# Substitutions in a minibinder for a MOSC domain protein

The target is a MOSC domain-containing protein from Bacillaceae.

Target sequence: MNGLINSIFVVDVAGSLPVSVQSVRAVPGKGLEGDRYYHKAGYWSHNGNLPRDVTLVDIETLERIEAEYNIAIEPGEHRRNIETKGIDLTALVGKKFQIGEITLQGIRVCEPCAHLVELTGKKQLLRGLVHSGLVAEILTDGVIHVGNQLK

Starting binder, the first baseline: MKIFNFKGFTVELYAYPFSDDDYTYVQAERYLWYPDGDLLASGYISYDIEGDKVEVNFNDYDVDRVSEEFKEELKKKLAKEVRKLVKKILKNR

This is the structural model for those sequences.
Amino acid sequence: MNGLINSIFVVDVAGSLPVSVQSVRAVPGKGLEGDRYYHKAGYWSHNGNLPRDVTLVDIETLERIEAEYNIAIEPGEHRRNIETKGIDLTALVGKKFQIGEITLQGIRVCEPCAHLVELTGKKQLLRGLVHSGLVAEILTDGVIHVGNQLK
Amino acid sequence: MKIFNFKGFTVELYAYPFSDDDYTYVQAERYLWYPDGDLLASGYISYDIEGDKVEVNFNDYDVDRVSEEFKEELKKKLAKEVRKLVKKILKNR
């Protein structure tokens, strides 16, 4: 089953709201160009070389959170880079996959942290994101576009 | 999933095997919750099955919210719990 890239977000300043973009360059070992973590992607690893190039969340999870908790999630509040539709992201842990022409490697489920509540004030968003999403490594250089297939 | 108490906090673990066929390691999500349901700290755990090595990681934003002694004691408890979960997962294969 193929997924679609629904939205792409970058955060240019620490603590600011993520900004939606229509396309972004993805660079192995760095992340998404323009994102505040881009220059620090490999620098902060406390556990050696575990990649943290990019984060993903599926829109289905966001819709379930909104319905379950009767809350609204504003664009980018989840603070993930890539929103997907139509694919089970947790099934990609340990697997290579493509977005458009670029290849990525699923690394682990994307755990939320307490900082999310500090930034958004939405404890239920944090709770709902538990056991969802994906952290991935970028394996090839290229441009990701909204509407690209994820396969 | 495993839930247990540690020093008054609720610890929640979600362990999952890799999707590939070699079963060389397992990942787990780890959450520590205050009694009122607020998150104290999150992170992940990697378990190298062949090497029998458990690595416990704290999220960079949460790492300073607990003392080094707390982290060391928690790591010992988590290593035991992760090994149990992995054994159960592998038995069901």
């Amino acid at each position: 089953m193929n997924g679609l890239i629904n939205s792409i977000f970058v955060v240019d300043v620490a603590g600011s709201l993520p900004v939606s973009v229509q396309s972004v360059r993805a660079v192995p070992g760095k992340g998404l160009e323009g994102d505040r973590y881009y220059h620090k992607a490999g620098y902060w690893s406390h556990n050696g070389n575990l990649p943290r190039d990019v984060t993903l969340v599926d829109i289905e999870t966001l819709e379930r959170i909104e319905a379950e908790y009767n809350i609204a999630i504003e664009p980018g509040e989840h603070r993930r880079n890539i929103e997907t539709k139509g694919i089970d992201l947790t099934a990609l842990v340990g697997k290579k996959f493509q977005i458009g022409e670029i290849t990525l490697q699923g690394i682990r489920v994307c755990e939320p942290c307490a900082h999310l509540v500090e930034l958004t004030g939405k404890k239920q968003l944090l709770r709902g994101l538990v056991h969802s999403g994906l952290v991935a490594e970028i394996l090839t250089d290229g441009v990701i576009h909204v509407g690209n297939q994820l396969k | 999933m495993k839930i247990f108490n540690f020093k008054g906090f609720t610890v929640e673990l979600y362990a999952y095997p890799f999707s590939d066929d070699d079963y060389t390691y397992v990942q787990a999500e780890r959450y520590l919750w205050y009694p009122d349901g607020d998150l104290l700290a999150s992170g992940y755990i990697s378990y190298d099955i062949e090497g029998d090595k458990v690595e416990v990681n704290f999220n960079d934003y949460d790492v300073d919210r607990v003392s080094e002694e707390f982290k060391e004691e928690l790591k010992k408890k988590l290593a035991k719990e992760v090994r149990k979960l992995v054994k159960k997962i592998l038995k069901n294969r």

All structures and binding effects described here are computed, not measured.

## 1. Binder position 44

Changing tyrosine 44 to leucine is computed to be strongly unfavorable. In the baseline, this strand residue lies against target Arg108, whereas the variant has no reliable bound arrangement. Leucine may lack the flat face that suits an arginine side chain.

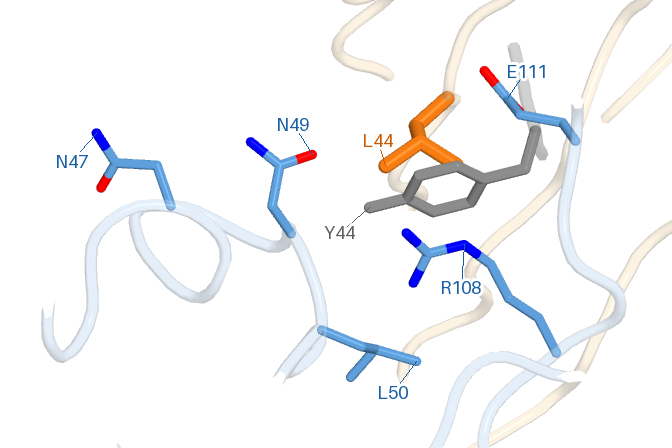
Tyrosine 44 to leucine, with the old side chain gray, the new one orange, and target residues, including Leu50 and Arg108, blue. Only one of the repeated predictions is pictured each time, with dashes for its possible hydrogen bonds; only those that persist from model to model count as bonds in the text.

## 2. Binder position 44

With tyrosine 44 changed to alanine, predicted affinity decreases sharply. Alanine still touches target Arg108, but binder Glu29 loses its hydrogen bond to the backbone of target His131. A methyl group probably supports the interface less well than a ring.

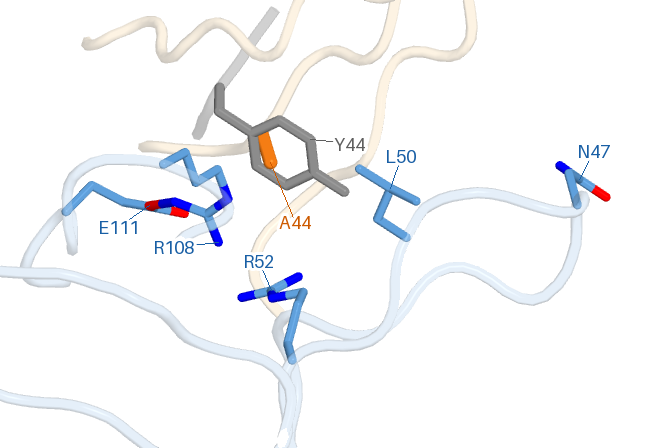
Tyrosine 44 to alanine, near target Arg52, Arg108 and Glu111.

## 3. Binder position 42

Serine 42 to asparagine is predicted to be very harmful. Both strand residues hydrogen-bond to the backbone of target Pro112, yet binder Phe18 now leaves target Val93 and Gly94. The longer side chain may keep its bond at the expense of fit elsewhere.

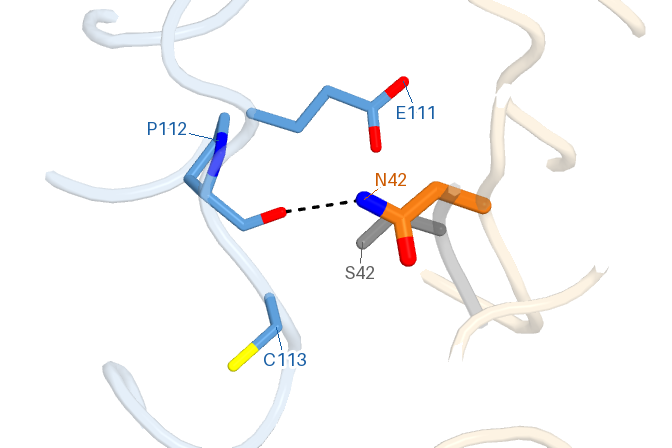
Serine 42 to asparagine, beside target Glu111, Pro112 and Cys113.

## 4. Binder position 44

For tyrosine 44 to phenylalanine, predicted binding is weaker. The ring stays against target Arg108, while binder Tyr16 and Phe18 lose touch with target Val93. The penalty is smaller than for leucine or alanine, suggesting that both ring and hydroxyl contribute.

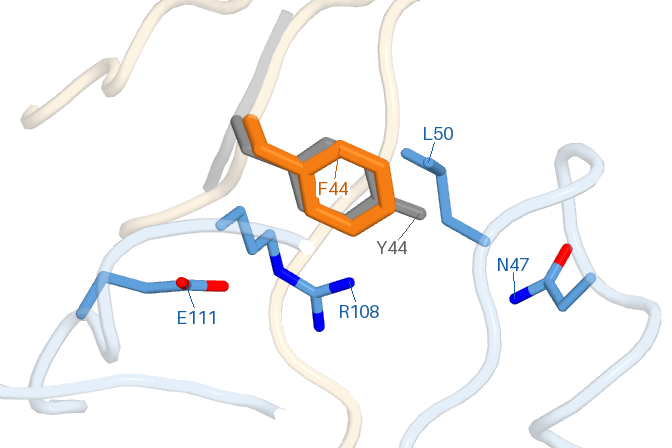
Tyrosine 44 to phenylalanine, near target Leu50 and Arg108.

## 5. Binder position 60

Aspartate 60 to phenylalanine makes the design much less likely to bind, by the model. This loop residue gives up a salt bridge with target Arg52 and finds no lasting partner. The binder shifts, and its Tyr31 leaves target Glu111 and Pro112. A bulky ring may fit this loop poorly.

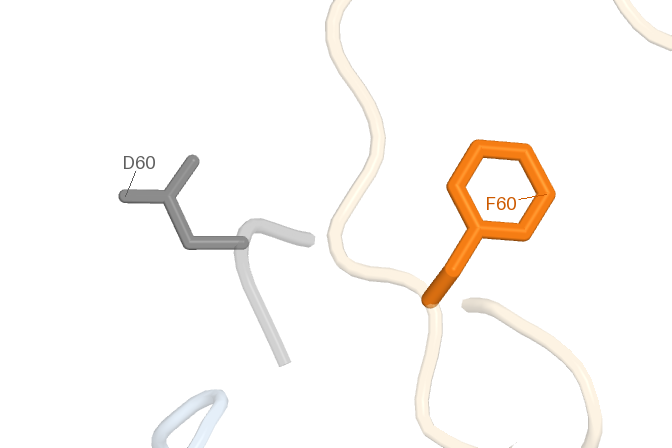
Aspartate 60 to phenylalanine, with the old binder laid onto the new pose and no target residue close enough to draw.

## 6. Binder position 31

Predicted affinity decreases steeply with tyrosine 31 to methionine. From its strand, the tyrosine covers target Glu111, Pro112 and Val130; without it, the binder cannot be placed with confidence. Aromatic rings stack well on proline, and flexible methionine may be a poor replacement.

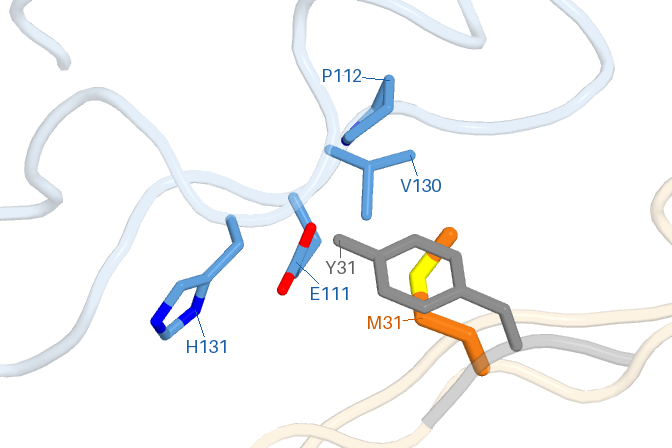
Tyrosine 31 to methionine, facing target Glu111, Pro112 and Val130.

## 7. Binder position 14

Tyrosine 14 to phenylalanine is predicted to be harmless, though no improvement. This strand residue keeps contact with target His131 but loses Val130, while binder Glu12 gains a hydrogen bond to target His131. The hydroxyl appears dispensable. The starting design remains the baseline.

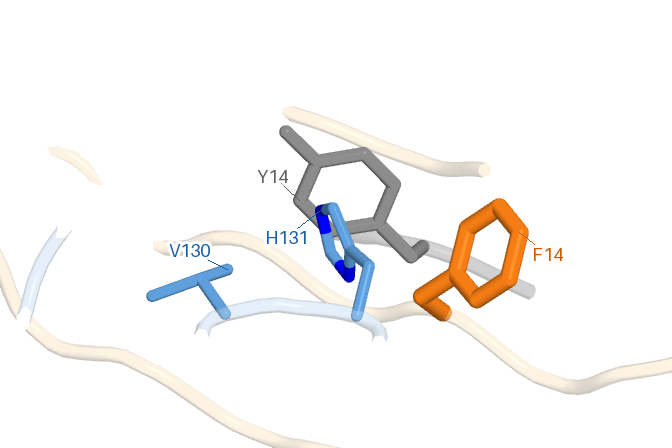
Tyrosine 14 to phenylalanine, beside target Val130 and His131.

## 8. Binder positions 18, 31, 43 and 61

This variant combines phenylalanine 18 to methionine, tyrosine 31 to phenylalanine, glycine 43 to methionine and tyrosine 61 to phenylalanine. It is computed to be highly unfavorable, and its placement is uncertain. Binder Tyr61 loses the hydroxyl suited to hydrogen-bonding with target Arg36 and Tyr37, and position 43 gains bulk near target Glu111. No single substitution can be blamed.

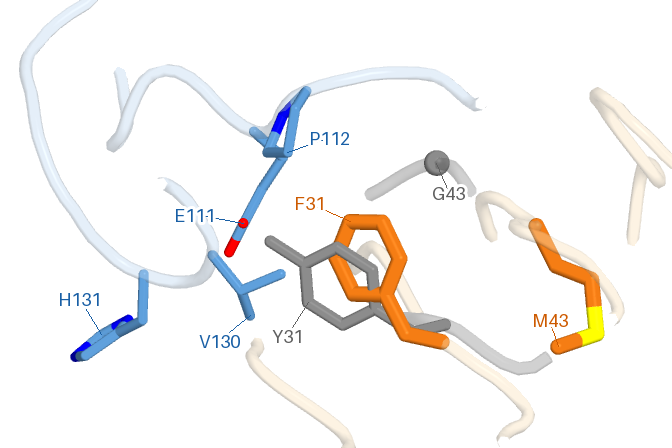
Tyrosine 31 to phenylalanine and glycine 43 to methionine, near target Glu111 and Pro112.

## 9. Binder positions 31, 55, 60 and 61

Together, tyrosine 31 to tryptophan, glutamate 55 to tyrosine, aspartate 60 to glycine and tyrosine 61 to serine leave predicted binding far weaker. No dependable complex emerges. Tryptophan might crowd target Pro112, and serine cannot cover target Cys113 and His115 as the ring did, but these effects are not separated.

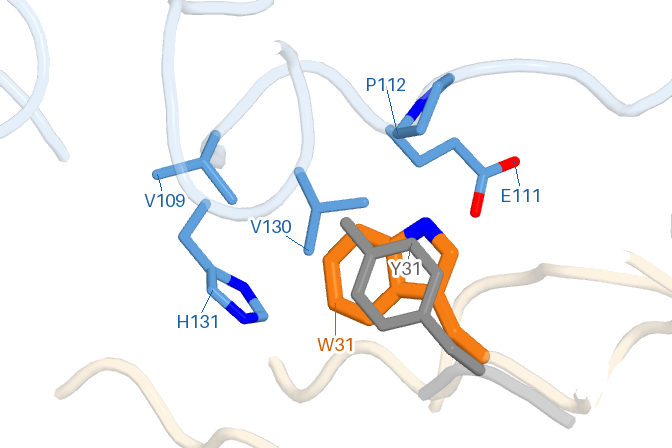
Tyrosine 31 to tryptophan, near target Glu111, Pro112 and Val130.

## 10. Binder positions 19, 30, 46 and 60

Serine 19 to isoleucine, arginine 30 to alanine, serine 46 to glutamate and aspartate 60 to proline are jointly predicted to be harmful. Binder Pro60 meets target Trp44 instead of Arg52, and binder Glu46 rests on target Leu50. Binder position 19 loses target Lys95, while position 30 has no lasting contact either way. Which change costs most is unclear.

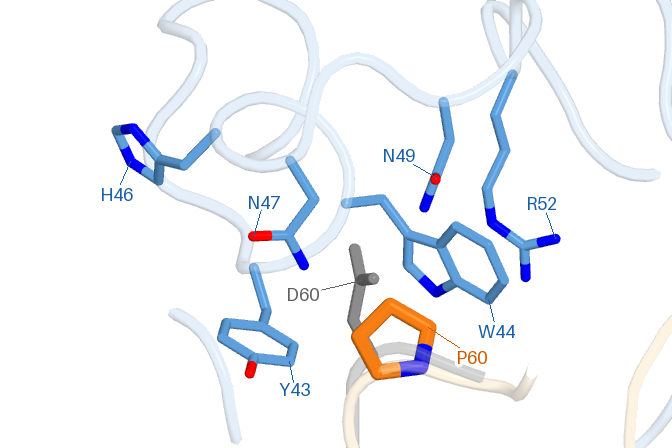
Aspartate 60 to proline, near target Tyr43, Trp44 and Arg52.

## 11. Binder position 60

Aspartate 60 to glutamine leaves predicted affinity essentially unchanged. The salt bridge to target Arg52 disappears, and glutamine only grazes target Tyr43. The bridge therefore seems to add little, so its loss hardly explains the phenylalanine result.

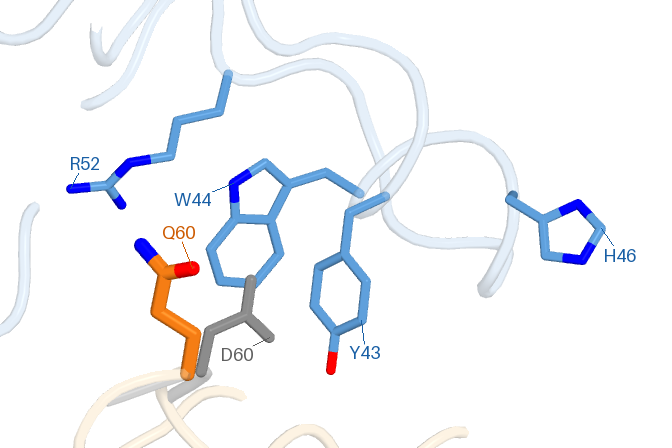
Aspartate 60 to glutamine, near target Tyr43 and Arg52.

## 12. Binder positions 14, 40, 43 and 61

With tyrosine 14 to threonine, leucine 40 to phenylalanine, glycine 43 to histidine and tyrosine 61 to methionine, the design is far less likely to bind, by the model. Its position on the target is unresolved. The set removes rings that met target His131 and His115 and adds bulk near target Ala114 and Glu111; either could matter.

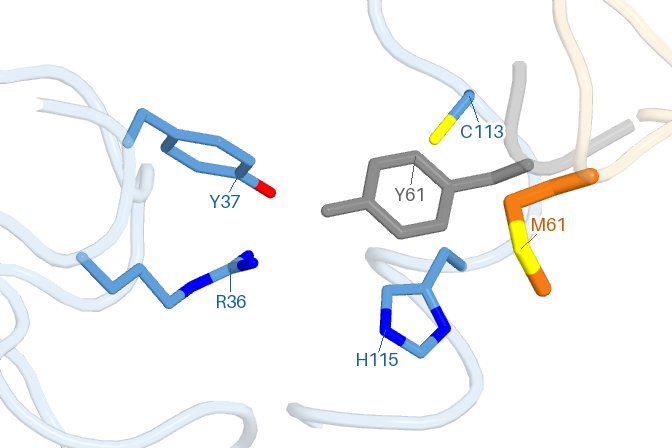
Tyrosine 61 to methionine, laid onto the earlier pose near target Arg36, Tyr37, Cys113 and His115.

## 13. Binder positions 14, 18, 39 and 57

Predicted affinity decreases greatly with tyrosine 14 to glutamate, phenylalanine 18 to leucine, leucine 39 to asparagine and asparagine 57 to proline. No convincing pose results. Binder Leu39 normally sits against target Cys113, Ala114 and Leu126, a nonpolar patch ill suited to asparagine. Proline could also disrupt the binder strand, so the cause remains open.

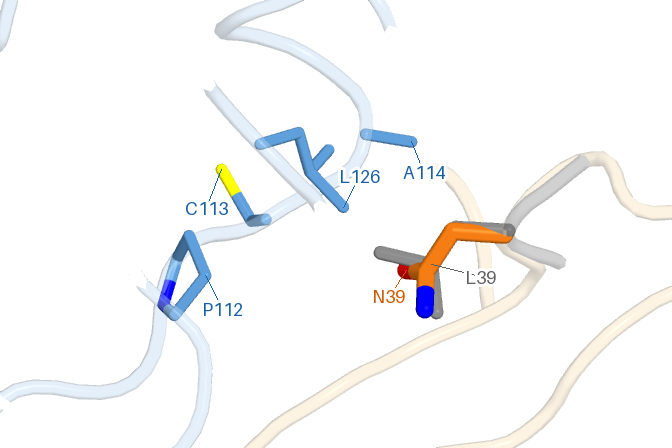
Leucine 39 to asparagine, laid onto the earlier pose near target Cys113, Ala114 and Leu126.

## 14. Binder positions 14, 18, 38 and 65

The combination of tyrosine 14 to glutamate, phenylalanine 18 to lysine, aspartate 38 to glutamate and arginine 65 to glutamate is computed to be very unfavorable. The binder finds no trustworthy placement. Charges replace rings beside target Val130 and Val93, and binder position 65 now shares the charge of its former salt-bridge partner, target Glu118. Any of these may contribute.

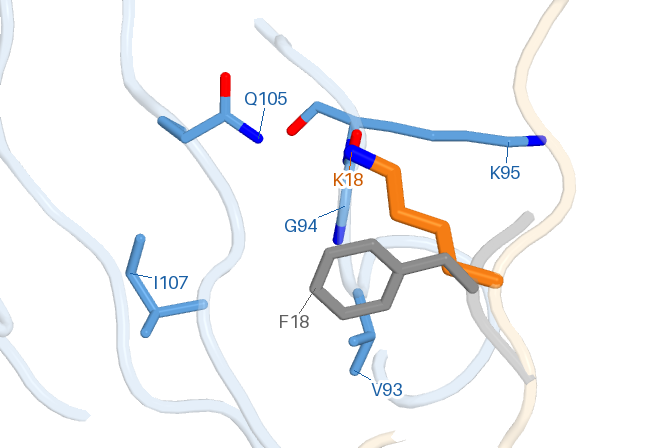
Phenylalanine 18 to lysine, laid onto the earlier pose near target Val93, Gly94 and Lys95.

## 15. Binder position 61

Predicted binding is weaker for tyrosine 61 to arginine. The tyrosine, in a loop, hydrogen-bonds to target Arg36 and Tyr37 and lies against Cys113 and His115. Arginine instead contacts target Ala114 and bonds to its backbone. The binder moves, and its Leu39 loses target Cys113 and Ala114. A neutral ring probably suits the neighborhood of target Arg36 better than another positive charge.

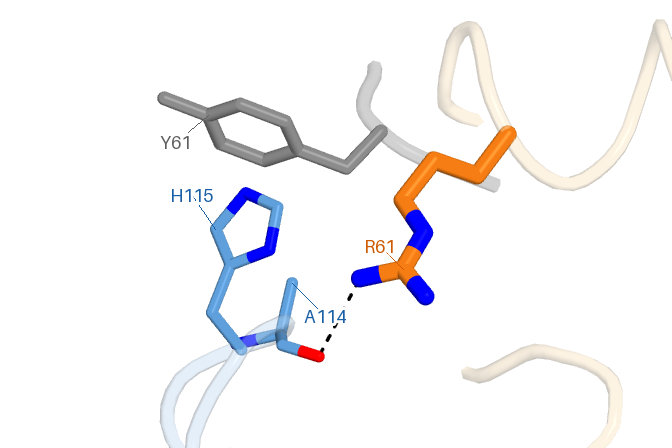
Tyrosine 61 to arginine, with the old binder laid onto the new pose, near target Ala114 and His115.

## 16. Binder position 60

Aspartate 60 to proline, on its own, is computed to be favorable. Proline trades the salt bridge with target Arg52 for contact with target Tyr43 and Trp44, and binder Phe18 and Gln27 gain contacts with target Ile107. Its compact ring plausibly nestles against the aromatics and stiffens the loop, as neither glutamine nor phenylalanine does. The other substitutions in variant 10 apparently masked this benefit. This variant becomes the baseline.

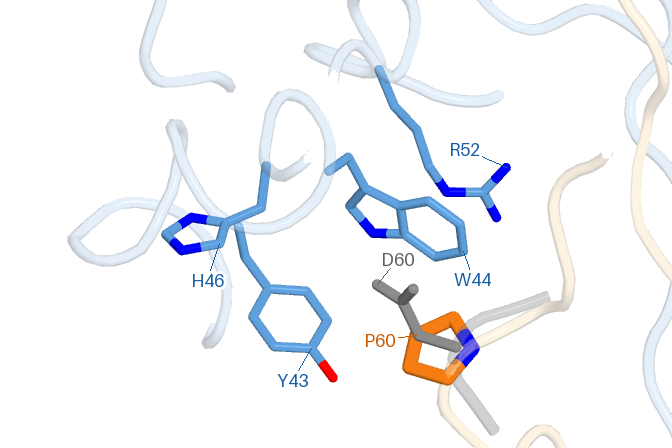
Aspartate 60 to proline, beside target Tyr43, Trp44 and Arg52.

## 17. Binder positions 13, 25, 55 and 57

Predicted affinity increases with leucine 13 to isoleucine, tyrosine 25 to lysine, glutamate 55 to asparagine and asparagine 57 to phenylalanine. Binder Phe57 lies against target Gly48 and Asn49, replacing a hydrogen bond to Asn49, and binder Phe18 gains a backbone hydrogen bond with target Gly94. Binder position 25 loses target Leu50, while positions 13 and 55 remain without lasting contacts. The new ring may help by covering the target loop, but its effect is not isolated. All four substitutions join Pro60 in the baseline.

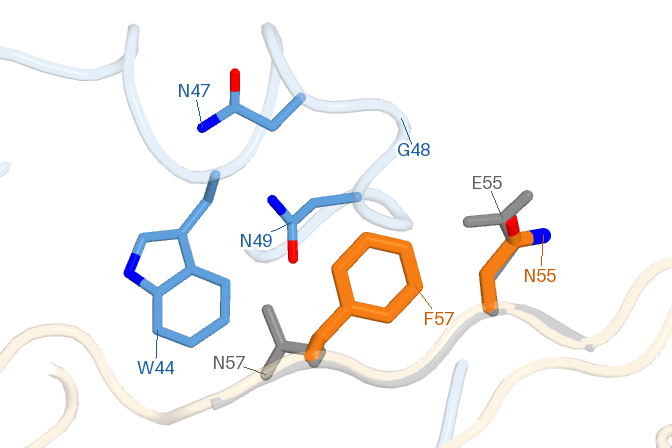
Asparagine 57 to phenylalanine and glutamate 55 to asparagine, near target Asn47, Gly48 and Asn49.

## 18. Binder positions 12, 29, 44 and 65

Glutamate 12 to tyrosine, glutamate 29 to lysine, tyrosine 44 to leucine and arginine 65 to tyrosine are together predicted to be severely harmful. No reliable complex is modelled. In the baseline, binder Glu12 forms a salt bridge with target Arg127, binder Glu29 hydrogen-bonds to target His131, and binder Tyr44 bonds to target Asn49 and the Leu50 backbone. Leucine 44 alone was very unfavorable in variant 1 and probably contributes. The baseline stands.

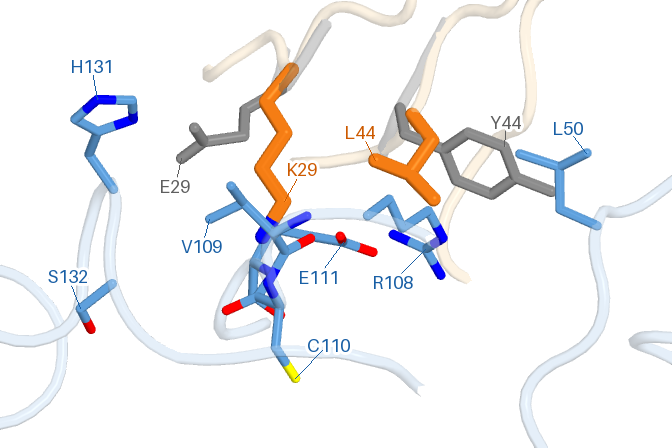
Glutamate 29 to lysine and tyrosine 44 to leucine, laid onto the earlier pose near target Leu50, Arg108 and His131.

## What the predictions favor

The best design is variant 17, with a confidently modelled interface and much stronger predicted binding than the start.

Final sequence: MKIFNFKGFTVEIYAYPFSDDDYTKVQAERYLWYPDGDLLASGYISYDIEGDKVNVFFNPYDVDRVSEEFKEELKKKLAKEVRKLVKKILKNR

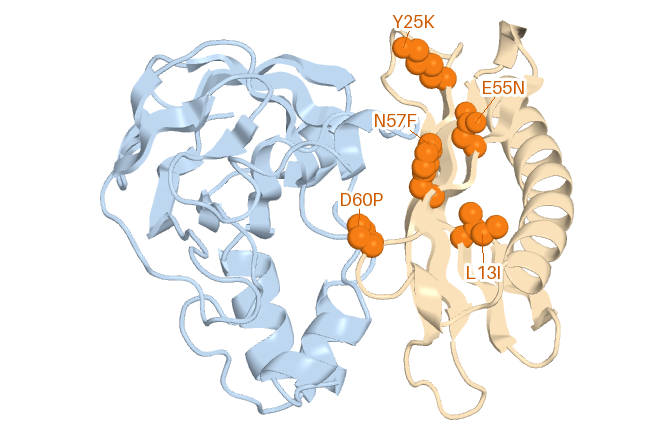
The final complex, with the target pale blue, the binder pale orange and side chains that differ from the start as orange spheres.

The predictions favor aromatic side chains across the binder's strands: Tyr44 against target Arg108, Tyr31 over target Pro112, and tyrosine or phenylalanine at position 14 beside target His131. Small Ser42 is preferred for bonding to the target Pro112 backbone. In the binder's loop, they favor Tyr61 near target Tyr37 and His115, and compact Pro60 against target Tyr43 and Trp44.

Other modelled contacts were never tested alone. These include binder Tyr16, Phe18, Trp33, Leu39 and Phe57, which supply nonpolar surface, and binder Glu12, Glu29 and Asp38, which pair with target Arg127, His131 and Lys123, respectively.

The predictions argue against removing the rings at binder positions 31 and 44, enlarging Ser42, or placing phenylalanine at 60 or arginine at 61. At this interface, close fit appears to count for more than keeping every salt bridge.